Target, IrrE N-terminal-like domain-containing protein: MSRRKNKGAKVIWRKLGKERAWGQATIGENLIEIDPRLGAKRQLEVLCHEQGHLTFPEKTEAEIDRLGKDLANLLWAQNYRRVLISPNSKPPRIS
Starting binder, a nanobody: QVQLQESGGGLVQAGSSLRLACAATGSTISTYVMGWYRQAPGKQRGMVAIIFSRGSTDYADSVKGRFTISRDNAKNTVYLQMNSLKPEDTATYYCHAIPSDVTGYGYRTPDYWGQGTQVTVSS

A model of the two together, with the target as the first chain:
């Protein structure tokens, strides 16, 4: 059995038009898929929401929606933003 | 619709073993995400063990190495083998079922809970 809990969830950024969803989680695979066409704050909210389903597979959609919105609002207010790395650039430095 | 019925709880001494069973009726559970959760008085319900649709498992740290979740598709039943029981394991144990391991933003298949079985471990 892989040691998925020692790594963060795998995130795939792809169009989810066929799924008719902004994002989805596959809990057995520790996998999150997010539509990159969403605005930046919505992407953060969806990321938090889907992580909630991976962490708490037993909680209701309403509970996870509350968690995702609260976390996204917090992180956004503290200026956390996704940085897109071009194919030929170095990763952002932290510290 | 699936109905879940737990059995196998009881009062035992510390160090003993118990095997809980969760028998499912109304649907075949062979591909469901199945889990055991427990709740002691005054505490929130917490995850104990999960068996995913493809057979991988996950456990709460407090039970790793002592508890084992398994699935018997012929009997449409999920088990929790509990070895080396401690007083801290005293709780009502609930079976939980999710028919699909994929959930989307804004939708989720219904989930199902059993009624619970009491496990009491005396020192």
């Amino acid at each position: 059995m892989s040691r998925r809990k020692n790594k963060g969830a795998k995130v795939i950024w792809r169009k989810l038009g066929k799924e008719r969803a902004w994002g989805q989680a596959t809990i057995g695979e520790n996998l999150i898929e997010i539509d990159p066409r969403l605005g930046a704050k919505r992407q953060l909210e969806v990321l938090c929401h889907e992580q909630g389903h991976l962490t708490f597979p037993e909680k209701t959609e309403a509970e996870i929606d509350r968690l995702g919105k609260d976390l996204a609002n917090l992180l956004w207010a503290q200026n956390y933003r996704r940085v897109l790395i071009s194919p030929n650039s170095k990763p952002p430095r932290i510290s | 619709q699936v109905q879940l019925q737990e059995s196998g709880g009881g009062l035992v001494q510390a160090g003993s073993s118990l095997r809980l069973a969760c028998a499912a009726t109304g649907s075949t559970i062979s591909t469901y995400v199945m889990g055991w959760y427990r709740q002691a008085p005054g505490k929130q319900r917490g995850m104990v063990a999960i068996i995913f649709s493809r057979g991988s498992t996950d456990y709460a740290d407090s039970v790793k190495g002592r508890f084992t979740i398994s699935r018997d598709n012929a009997k449409n039943t999920v088990y929790l083998q509990m070895n080396s029981l401690k007083p801290e394991d005293t709780a009502t144990y609930y079976c939980h079922a999710i028919p699909s391991d994929v959930t989307g933003y804004g939708y989720r298949t219904p989930d199902y809970w059993g009624q619970g079985t009491q496990v009491t471990v005396s020192s």

Residues are numbered sequentially along each chain. The binder meets the target mainly through its CDR3 loop. Binder Y105 sits among target W22, V46 and H49, with hydrogen bonds to E45 and E50, while binder V102 packs on Q24 and T26. In CDR2, binder F52 rests on I27 and G28, and R54 forms a salt bridge with E29. Framework residues Y37 and W113 lie against E58.

Every structure, gain, loss and tie described here is a computed estimate, not a laboratory measurement; whether any of these designs really binds is unknown. Each mutant is compared with the incumbent, which at first is the starting binder.

## Y59S + I98Y

Problem: In CDR2, Y59 has no steady target contact; in CDR3, I98 packs on target P57. I hope you don't mind my asking, but does Y59S + I98Y reduce how well the binder is predicted to hold onto the target?

Solution: Yes, the predicted hold is reduced, and the incumbent stays. The model finds no dependable placement for this mutant, so neither new residue has a contact to report. The larger tyrosine may suit the spot beside P57 less well than isoleucine, but the mutations were not separated.

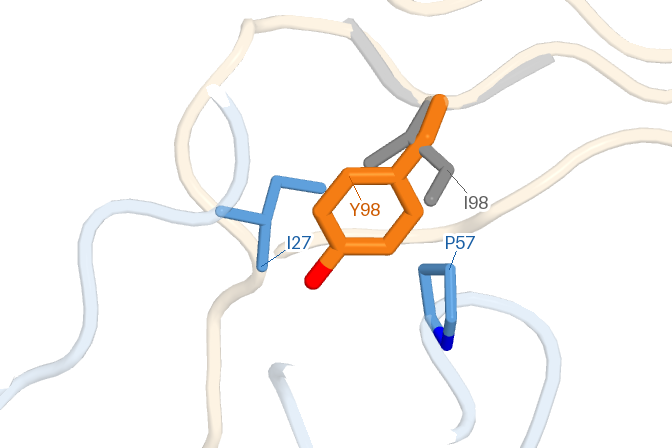
I98Y laid onto the earlier pose, near target I27 and P57, with the old side chain gray, the new one orange and the target's residues blue. These views use one predicted model apiece and draw its polar contacts as dashes; the description keeps to bonds found in a majority of the models.

## H96R + R108E

Problem: Both residues sit in CDR3. H96 packs on target E58, and the R108 side chain hydrogen-bonds to the backbone of P57 and K59. Characterise the predicted binding outcome of H96R + R108E.

Solution: Impaired binding, by prediction; the incumbent stays. No reliable arrangement emerges for R96 or E108. A plausible reason is that E108 brings negative charge close to target acids E58 and E61, though H96R could also contribute.

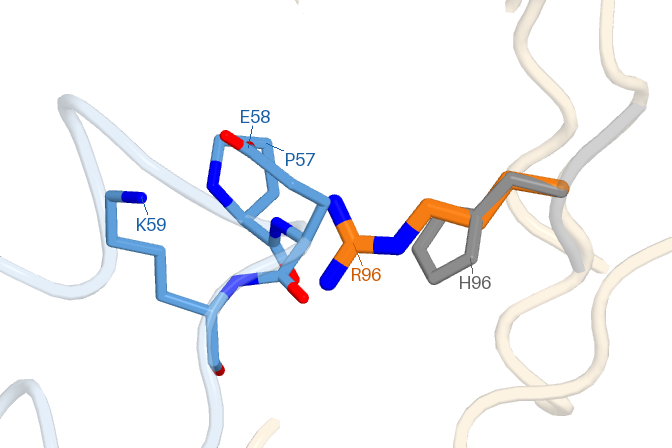
H96R laid onto the earlier pose, with target P57, E58 and K59.

## Y105L + G106H

Problem: Y105 packs on target W22, V46 and H49, hydrogen-bonds to E45, and makes backbone hydrogen bonds with G23 and E50. Its CDR3 neighbour G106 makes a backbone hydrogen bond to E61. Say what Y105L + G106H does to the predicted interaction with the target.

Solution: It loosens the interaction, according to the model, and the incumbent stays. The interface can no longer be placed with confidence. Leucine is greasy but cannot replace tyrosine's side-chain hydrogen bond to E45, which may matter here; the share due to H106 is unknown.

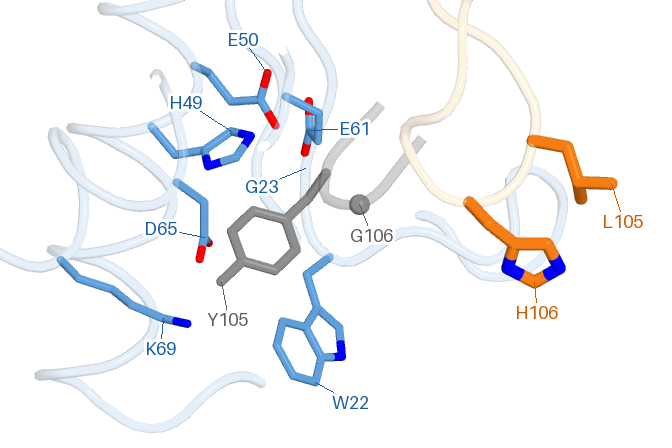
Y105L and G106H laid onto the earlier pose, among target W22, G23, H49, E50, E61, D65 and K69.

## F52Y + G106L

Problem: F52 in CDR2 packs on target I27 and G28, and G106 in CDR3 makes its backbone hydrogen bond to E61. I wonder if you could help me understand the effect of F52Y + G106L on how well the binder is predicted to recognise the target.

Solution: Predicted recognition looks essentially the same, so neither mutation is carried forward. Y52 keeps the contacts with I27 and G28. L106 gives up the hydrogen bond to E61 but packs on A21 and W22, while binder R108 now packs on E61. These gains and losses may roughly cancel.

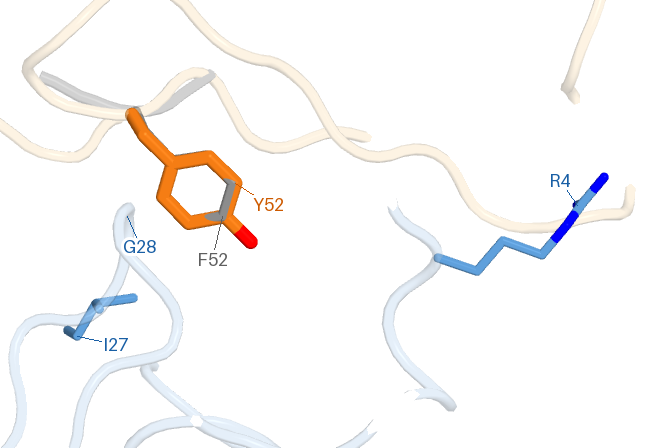
F52Y beside target R4, I27 and G28.

## S56L + Y105Q

Problem: S56 in CDR2 makes only slight contact with target G28. Y105 is the CDR3 residue set among W22, V46 and H49, with hydrogen bonds to G23, E45 and E50. Would S56L + Y105Q likely compromise the predicted hold of the binder on the target?

Solution: Yes, likely compromising it, so the incumbent stays. The model does not settle on a trustworthy pose. Glutamine is polar but has no aromatic ring to lay against W22 and H49, a likely weakness, although S56L may share the blame.

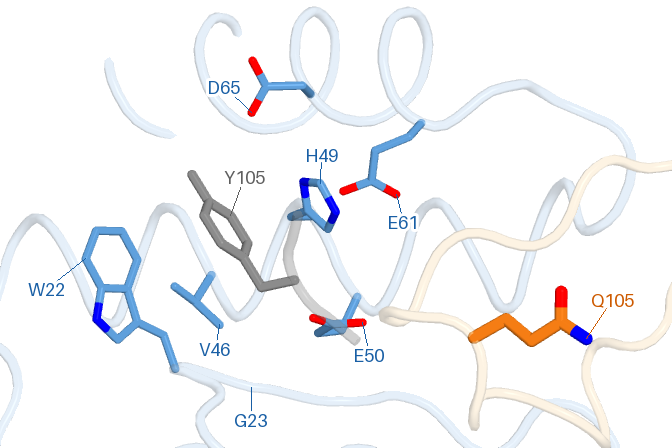
Y105Q laid onto the earlier pose, with target W22, G23, V46, H49, E50, E61 and D65.

## R54K + Y107E

Problem: R54 in CDR2 forms a salt bridge with target E29. Y107 in CDR3 only grazes A21 and E61. I hope you don't mind my asking, but does R54K + Y107E reduce how well the binder is predicted to hold onto the target?

Solution: Yes, the hold is expected to be reduced, and the incumbent stays. Contacts at both positions become uncertain. Lysine keeps the positive charge at 54, whereas E107 adds a negative charge near E61, so repulsion there is one possible cause.

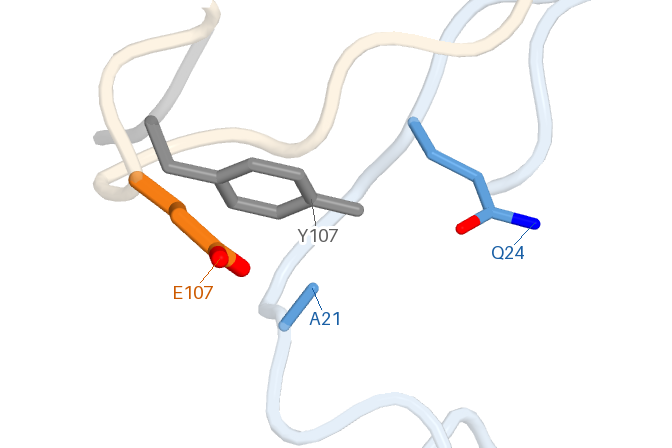
Y107E near target A21 and Q24.

## R54S + T103V + G104S

Problem: R54 pairs with target E29. In CDR3, T103 forms a backbone-to-backbone hydrogen bond with A25 and packs on H53, while G104 lies lightly against G23, Q24, E50 and E61. Characterise the predicted binding outcome of R54S + T103V + G104S.

Solution: Impaired binding in the model; the incumbent stays. None of the three new residues has a firm predicted contact. S54 carries no charge to pair with E29, which may contribute, but three changes at once leave the cause open.

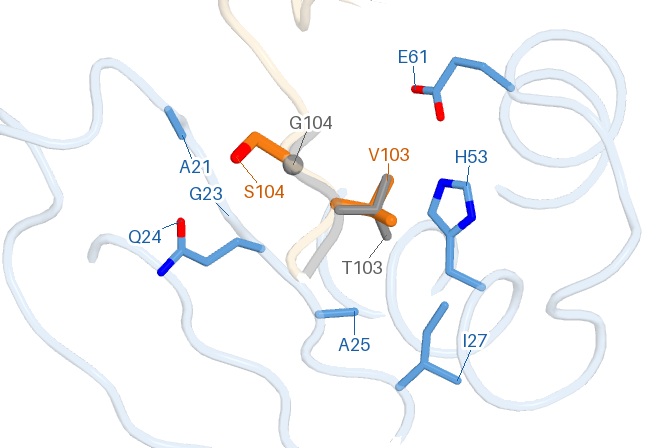
T103V and G104S around target A21, G23, Q24, A25, I27, H53 and E61.

## I98M + D101S

Problem: I98 packs on target P57, and D101, also in CDR3, forms a backbone-to-backbone hydrogen bond with I27. Say what I98M + D101S does to the predicted interaction with the target.

Solution: It loosens the interaction, by the model's estimate, and the incumbent stays. The binder's placement becomes unclear. D101's listed contact runs through the backbone, so the contacts do not explain why changing its side chain, or I98's, should cost so much.

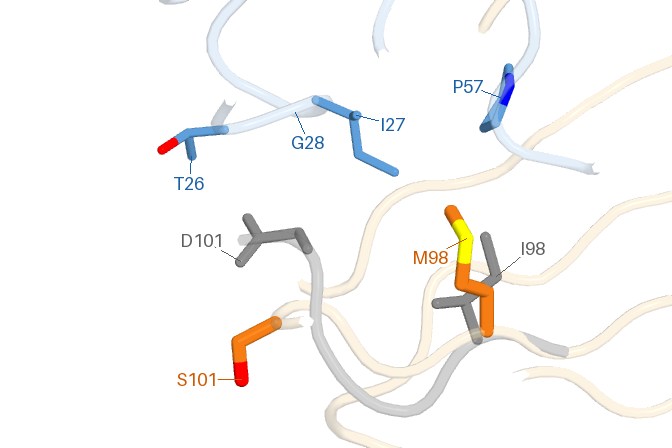
D101S and I98M laid onto the earlier pose, with target T26, I27, G28 and P57.

## D101F + G104S

Problem: D101 holds target I27 backbone to backbone, and G104 lightly touches G23, Q24, E50 and E61. I wonder if you could help me understand the effect of D101F + G104S on how well the binder is predicted to recognise the target.

Solution: Predicted recognition suffers, and the incumbent stays. No secure pose is available to show what F101 or S104 does. Phenylalanine is much bulkier than aspartate and may fit poorly, but the two effects cannot be told apart.

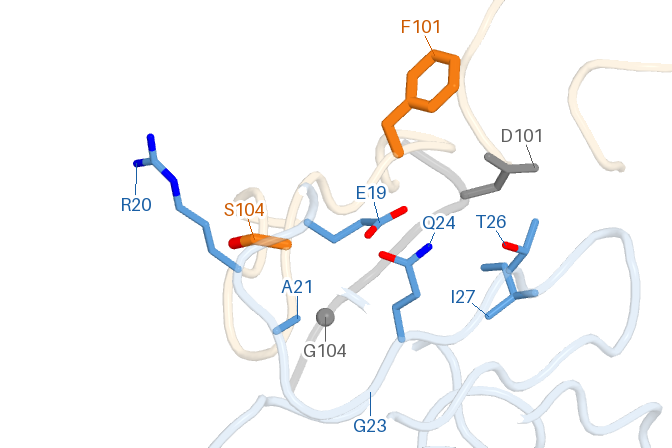
D101F and G104S laid onto the earlier pose, near target E19, R20, A21, G23, Q24, T26 and I27.

## F52Y + G104R

Problem: F52 packs on target I27 and G28; G104, with no side chain to offer, only skims G23, Q24, E50 and E61. Would F52Y + G104R likely compromise the predicted hold of the binder on the target?

Solution: Unlikely; the hold would probably tighten, and by a large margin. Both mutations are carried forward in a new incumbent. Y52 keeps its predecessor's contacts, while R104 packs on E19, A21 and Q24 and hydrogen-bonds to Q24. Elsewhere, binder M47 reaches R3, I50 reaches P57 and D61 reaches S2. Arginine's long, positive side chain probably suits the ground near E19, though the pair was tested together.

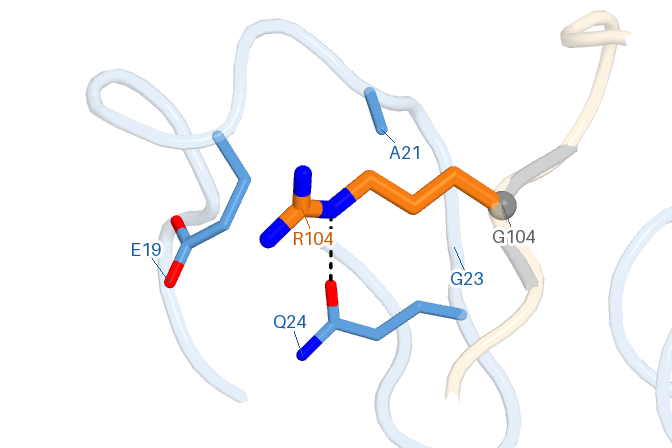
G104R with target E19, A21, G23 and Q24.

## Y52F + R54D

Problem: In the new incumbent, Y52 packs on target I27 and G28, and R54 keeps its salt bridge with E29. I hope you don't mind my asking, but does Y52F + R54D reduce how well the binder is predicted to hold onto the target?

Solution: Yes, the predicted hold is greatly reduced, and the incumbent stays. The modelled interface loses its definition. D54 would set a negative charge against E29's, a likely source of repulsion, though Y52F came along with it.

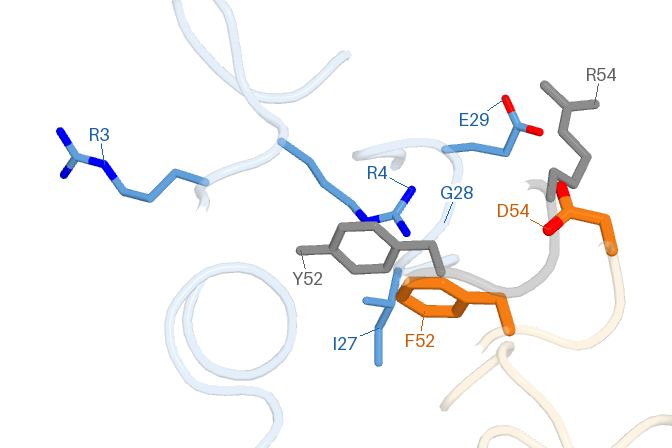
Y52F and R54D near target R3, R4, I27, G28 and E29.

## D101P + R104G

Problem: D101 has its backbone link to target I27, and R104 packs on E19, A21 and Q24 with a hydrogen bond to Q24. Characterise the predicted binding outcome of D101P + R104G.

Solution: Severely impaired binding, on the model's estimate; the incumbent stays. Neither position keeps a contact that can be trusted. Glycine has no side chain to replace what R104 supplies, a probable part of the loss, while D101P may add its own cost.

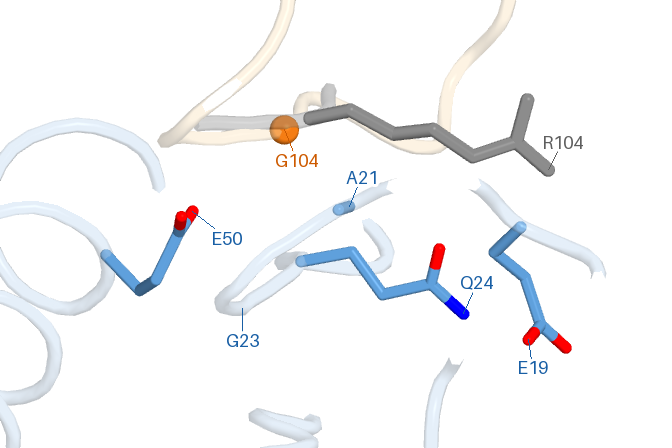
R104G beside target E19, A21, G23, Q24 and E50.

## R54G + V102S

Problem: R54 pairs with target E29, and V102 in CDR3 packs on Q24 and T26. Say what R54G + V102S does to the predicted interaction with the target.

Solution: It loosens the interaction markedly in the model, and the incumbent stays. The contacts of G54 and S102 cannot be assigned. Serine is smaller and less greasy than valine, so it may pack less well on Q24 and T26; R54G also removes a charge.

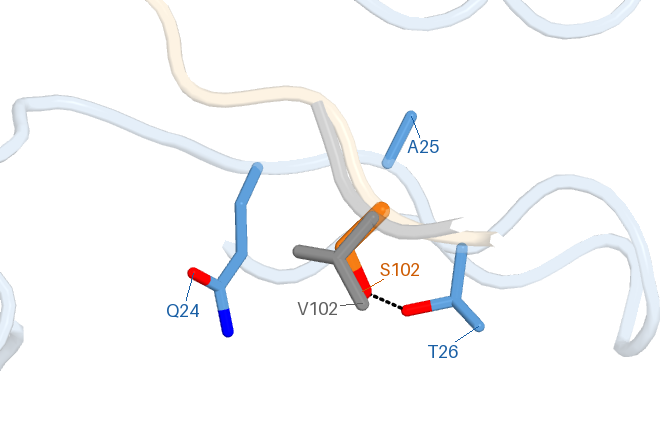
V102S near target Q24, A25 and T26.

## T57F + T103I + R108Q

Problem: T57 in CDR2 and R108 in CDR3 have no steady target contact in the incumbent. T103 shares a backbone hydrogen bond with target A25 and packs on I27 and H53. I wonder if you could help me understand the effect of T57F + T103I + R108Q on how well the binder is predicted to recognise the target.

Solution: Predicted recognition improves, and all three mutations are carried forward. F57 packs on M1. I103 keeps the A25 bond and its packing on H53, and Q108 packs on T60 and E61 while its side chain hydrogen-bonds to E61's backbone. Binder V33 gains I27, but M47 and D61 lose R3 and S2, and K64 now sits near like-charged R3. Greasy F57 meeting M1 may help, though no single mutation can be credited.

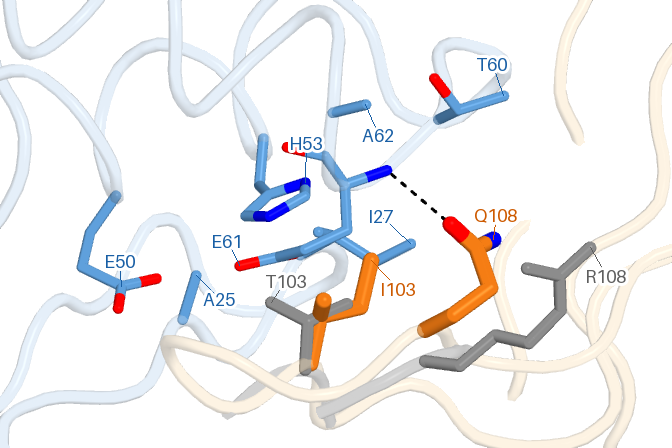
T103I and R108Q with target A25, I27, E50, H53, T60, E61 and A62.

## D58N + D101S + Q108R

Problem: D58 in CDR2 forms a salt bridge with target R3, D101 holds I27 through the backbone, and Q108 packs on T60 and E61 and bonds to E61's backbone. Would D58N + D101S + Q108R likely compromise the predicted hold of the binder on the target?

Solution: Yes, likely compromising it badly; the incumbent stays. N58 has no steady contact, S101 keeps the I27 bond, and R108 bonds instead to P57's backbone. Binder Y107 also loses its hydrogen bond to R20's backbone. Uncharged asparagine cannot form the salt bridge with R3, a likely contributor.

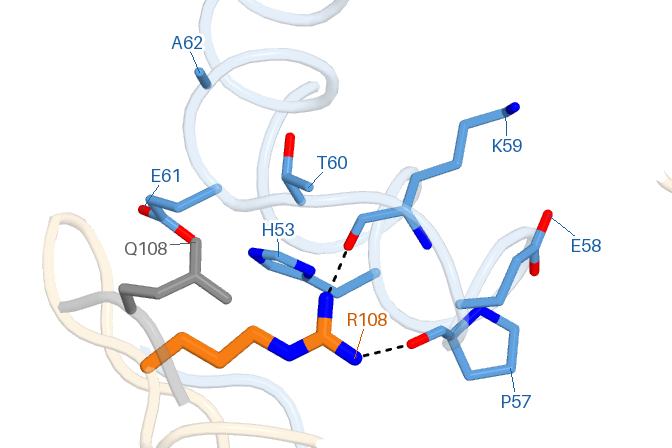
Q108R near target H53, P57, E58, K59, T60, E61 and A62.

## D101M + G106S

Problem: D101 bonds to target I27 and G106 to E61, each through its backbone. I hope you don't mind my asking, but does D101M + G106S reduce how well the binder is predicted to hold onto the target?

Solution: Yes, the predicted hold is reduced, and the incumbent stays. Yet both backbone bonds survive, and M101 even packs on T26, I27, G28 and E29. The contacts do not explain the loss.

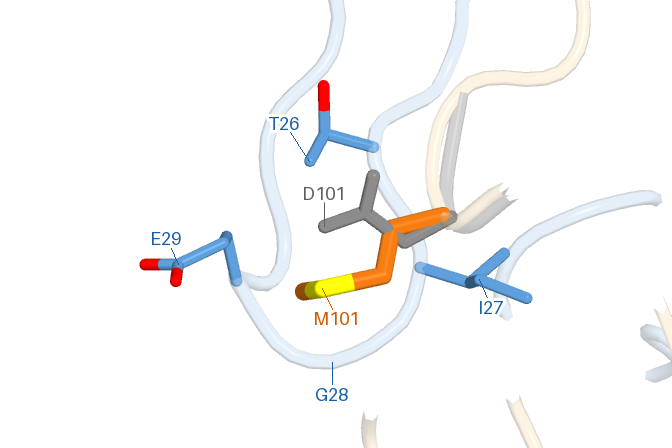
D101M with target T26, I27, G28 and E29.

## Y52P + Y59M

Problem: Both residues are in CDR2. Y52 packs on target I27 and G28, while Y59 only brushes R3. Characterise the predicted binding outcome of Y52P + Y59M.

Solution: Improved binding, as modelled, and both mutations are carried forward. P52 keeps G28 but drops I27, and M59 still just brushes R3. Binder I51 now packs on M1, and S56 packs on R4 and forms a backbone-to-backbone hydrogen bond with G28. The R54 salt bridge with E29 disappears. Compact proline may leave room for these new contacts, but Y59M was not tested apart.

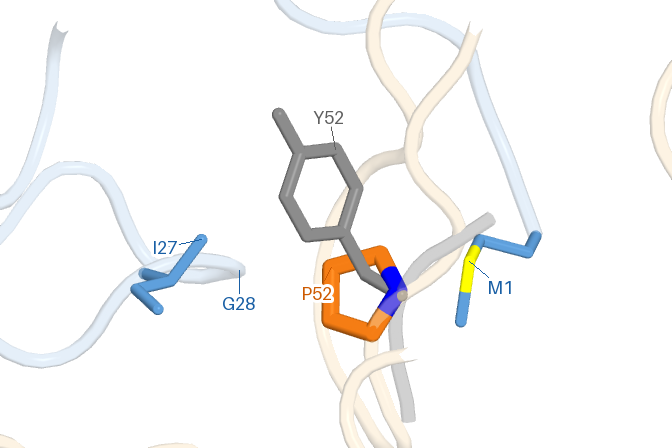
Y52P beside target M1, I27 and G28.

## The overall best

That last mutant is the overall best, predicted to be far better than the starting binder. It carries F52P, T57F, Y59M, T103I, G104R and R108Q.

Final binder: QVQLQESGGGLVQAGSSLRLACAATGSTISTYVMGWYRQAPGKQRGMVAIIPSRGSFDMADSVKGRFTISRDNAKNTVYLQMNSLKPEDTATYYCHAIPSDVIRYGYQTPDYWGQGTQVTVSS

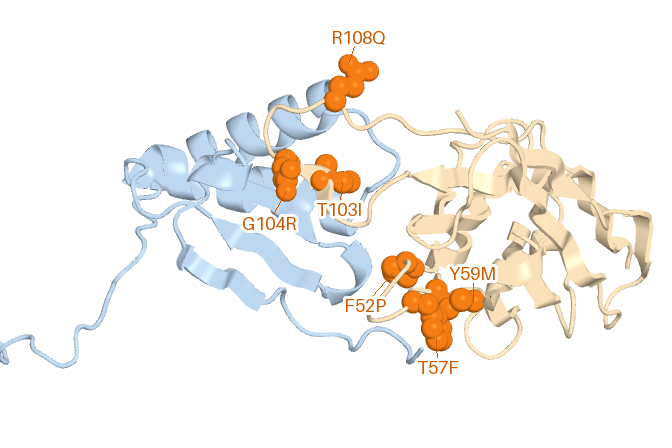
The whole final complex, with the target pale blue, the binder pale orange and the side chains that differ from the start shown as orange spheres.

## What this target wants from a binder

The predictions favor a CDR3 that keeps tyrosine at 105, where an aromatic ring meets W22, V46 and H49 and a polar group reaches E45. Leucine and glutamine each offer only part of that, and both mutants carrying them fare worse. At 104, a long, positive arginine looks best beside E19, A21 and Q24; mutants with serine or glycine there do worse, always alongside other changes. Greasy side chains suit 98, 102 and 103, against P57, Q24 and T26, and I27 and H53.

Aspartate at 101 is worth keeping: serine, phenylalanine, proline and methionine all appear in losing mutants, though never alone, and the contacts do not say why. At 108, neutral glutamine is in a winning mutant, while glutamate, near E58 and E61, is in a losing one.

In CDR2, the predictions favor a greasy residue at 57 to meet M1, and an aspartate at 58 to pair with the target's R3 or R4. Position 52 is adaptable: an aromatic works, and so does proline. Arginine at 54 is less clear. Every mutant that replaces it fares worse, yet the final design does without its salt bridge to E29. The safest course is to avoid adding negative charge opposite the target's acids, and to avoid trimming the side chains that fill CDR3's contacts.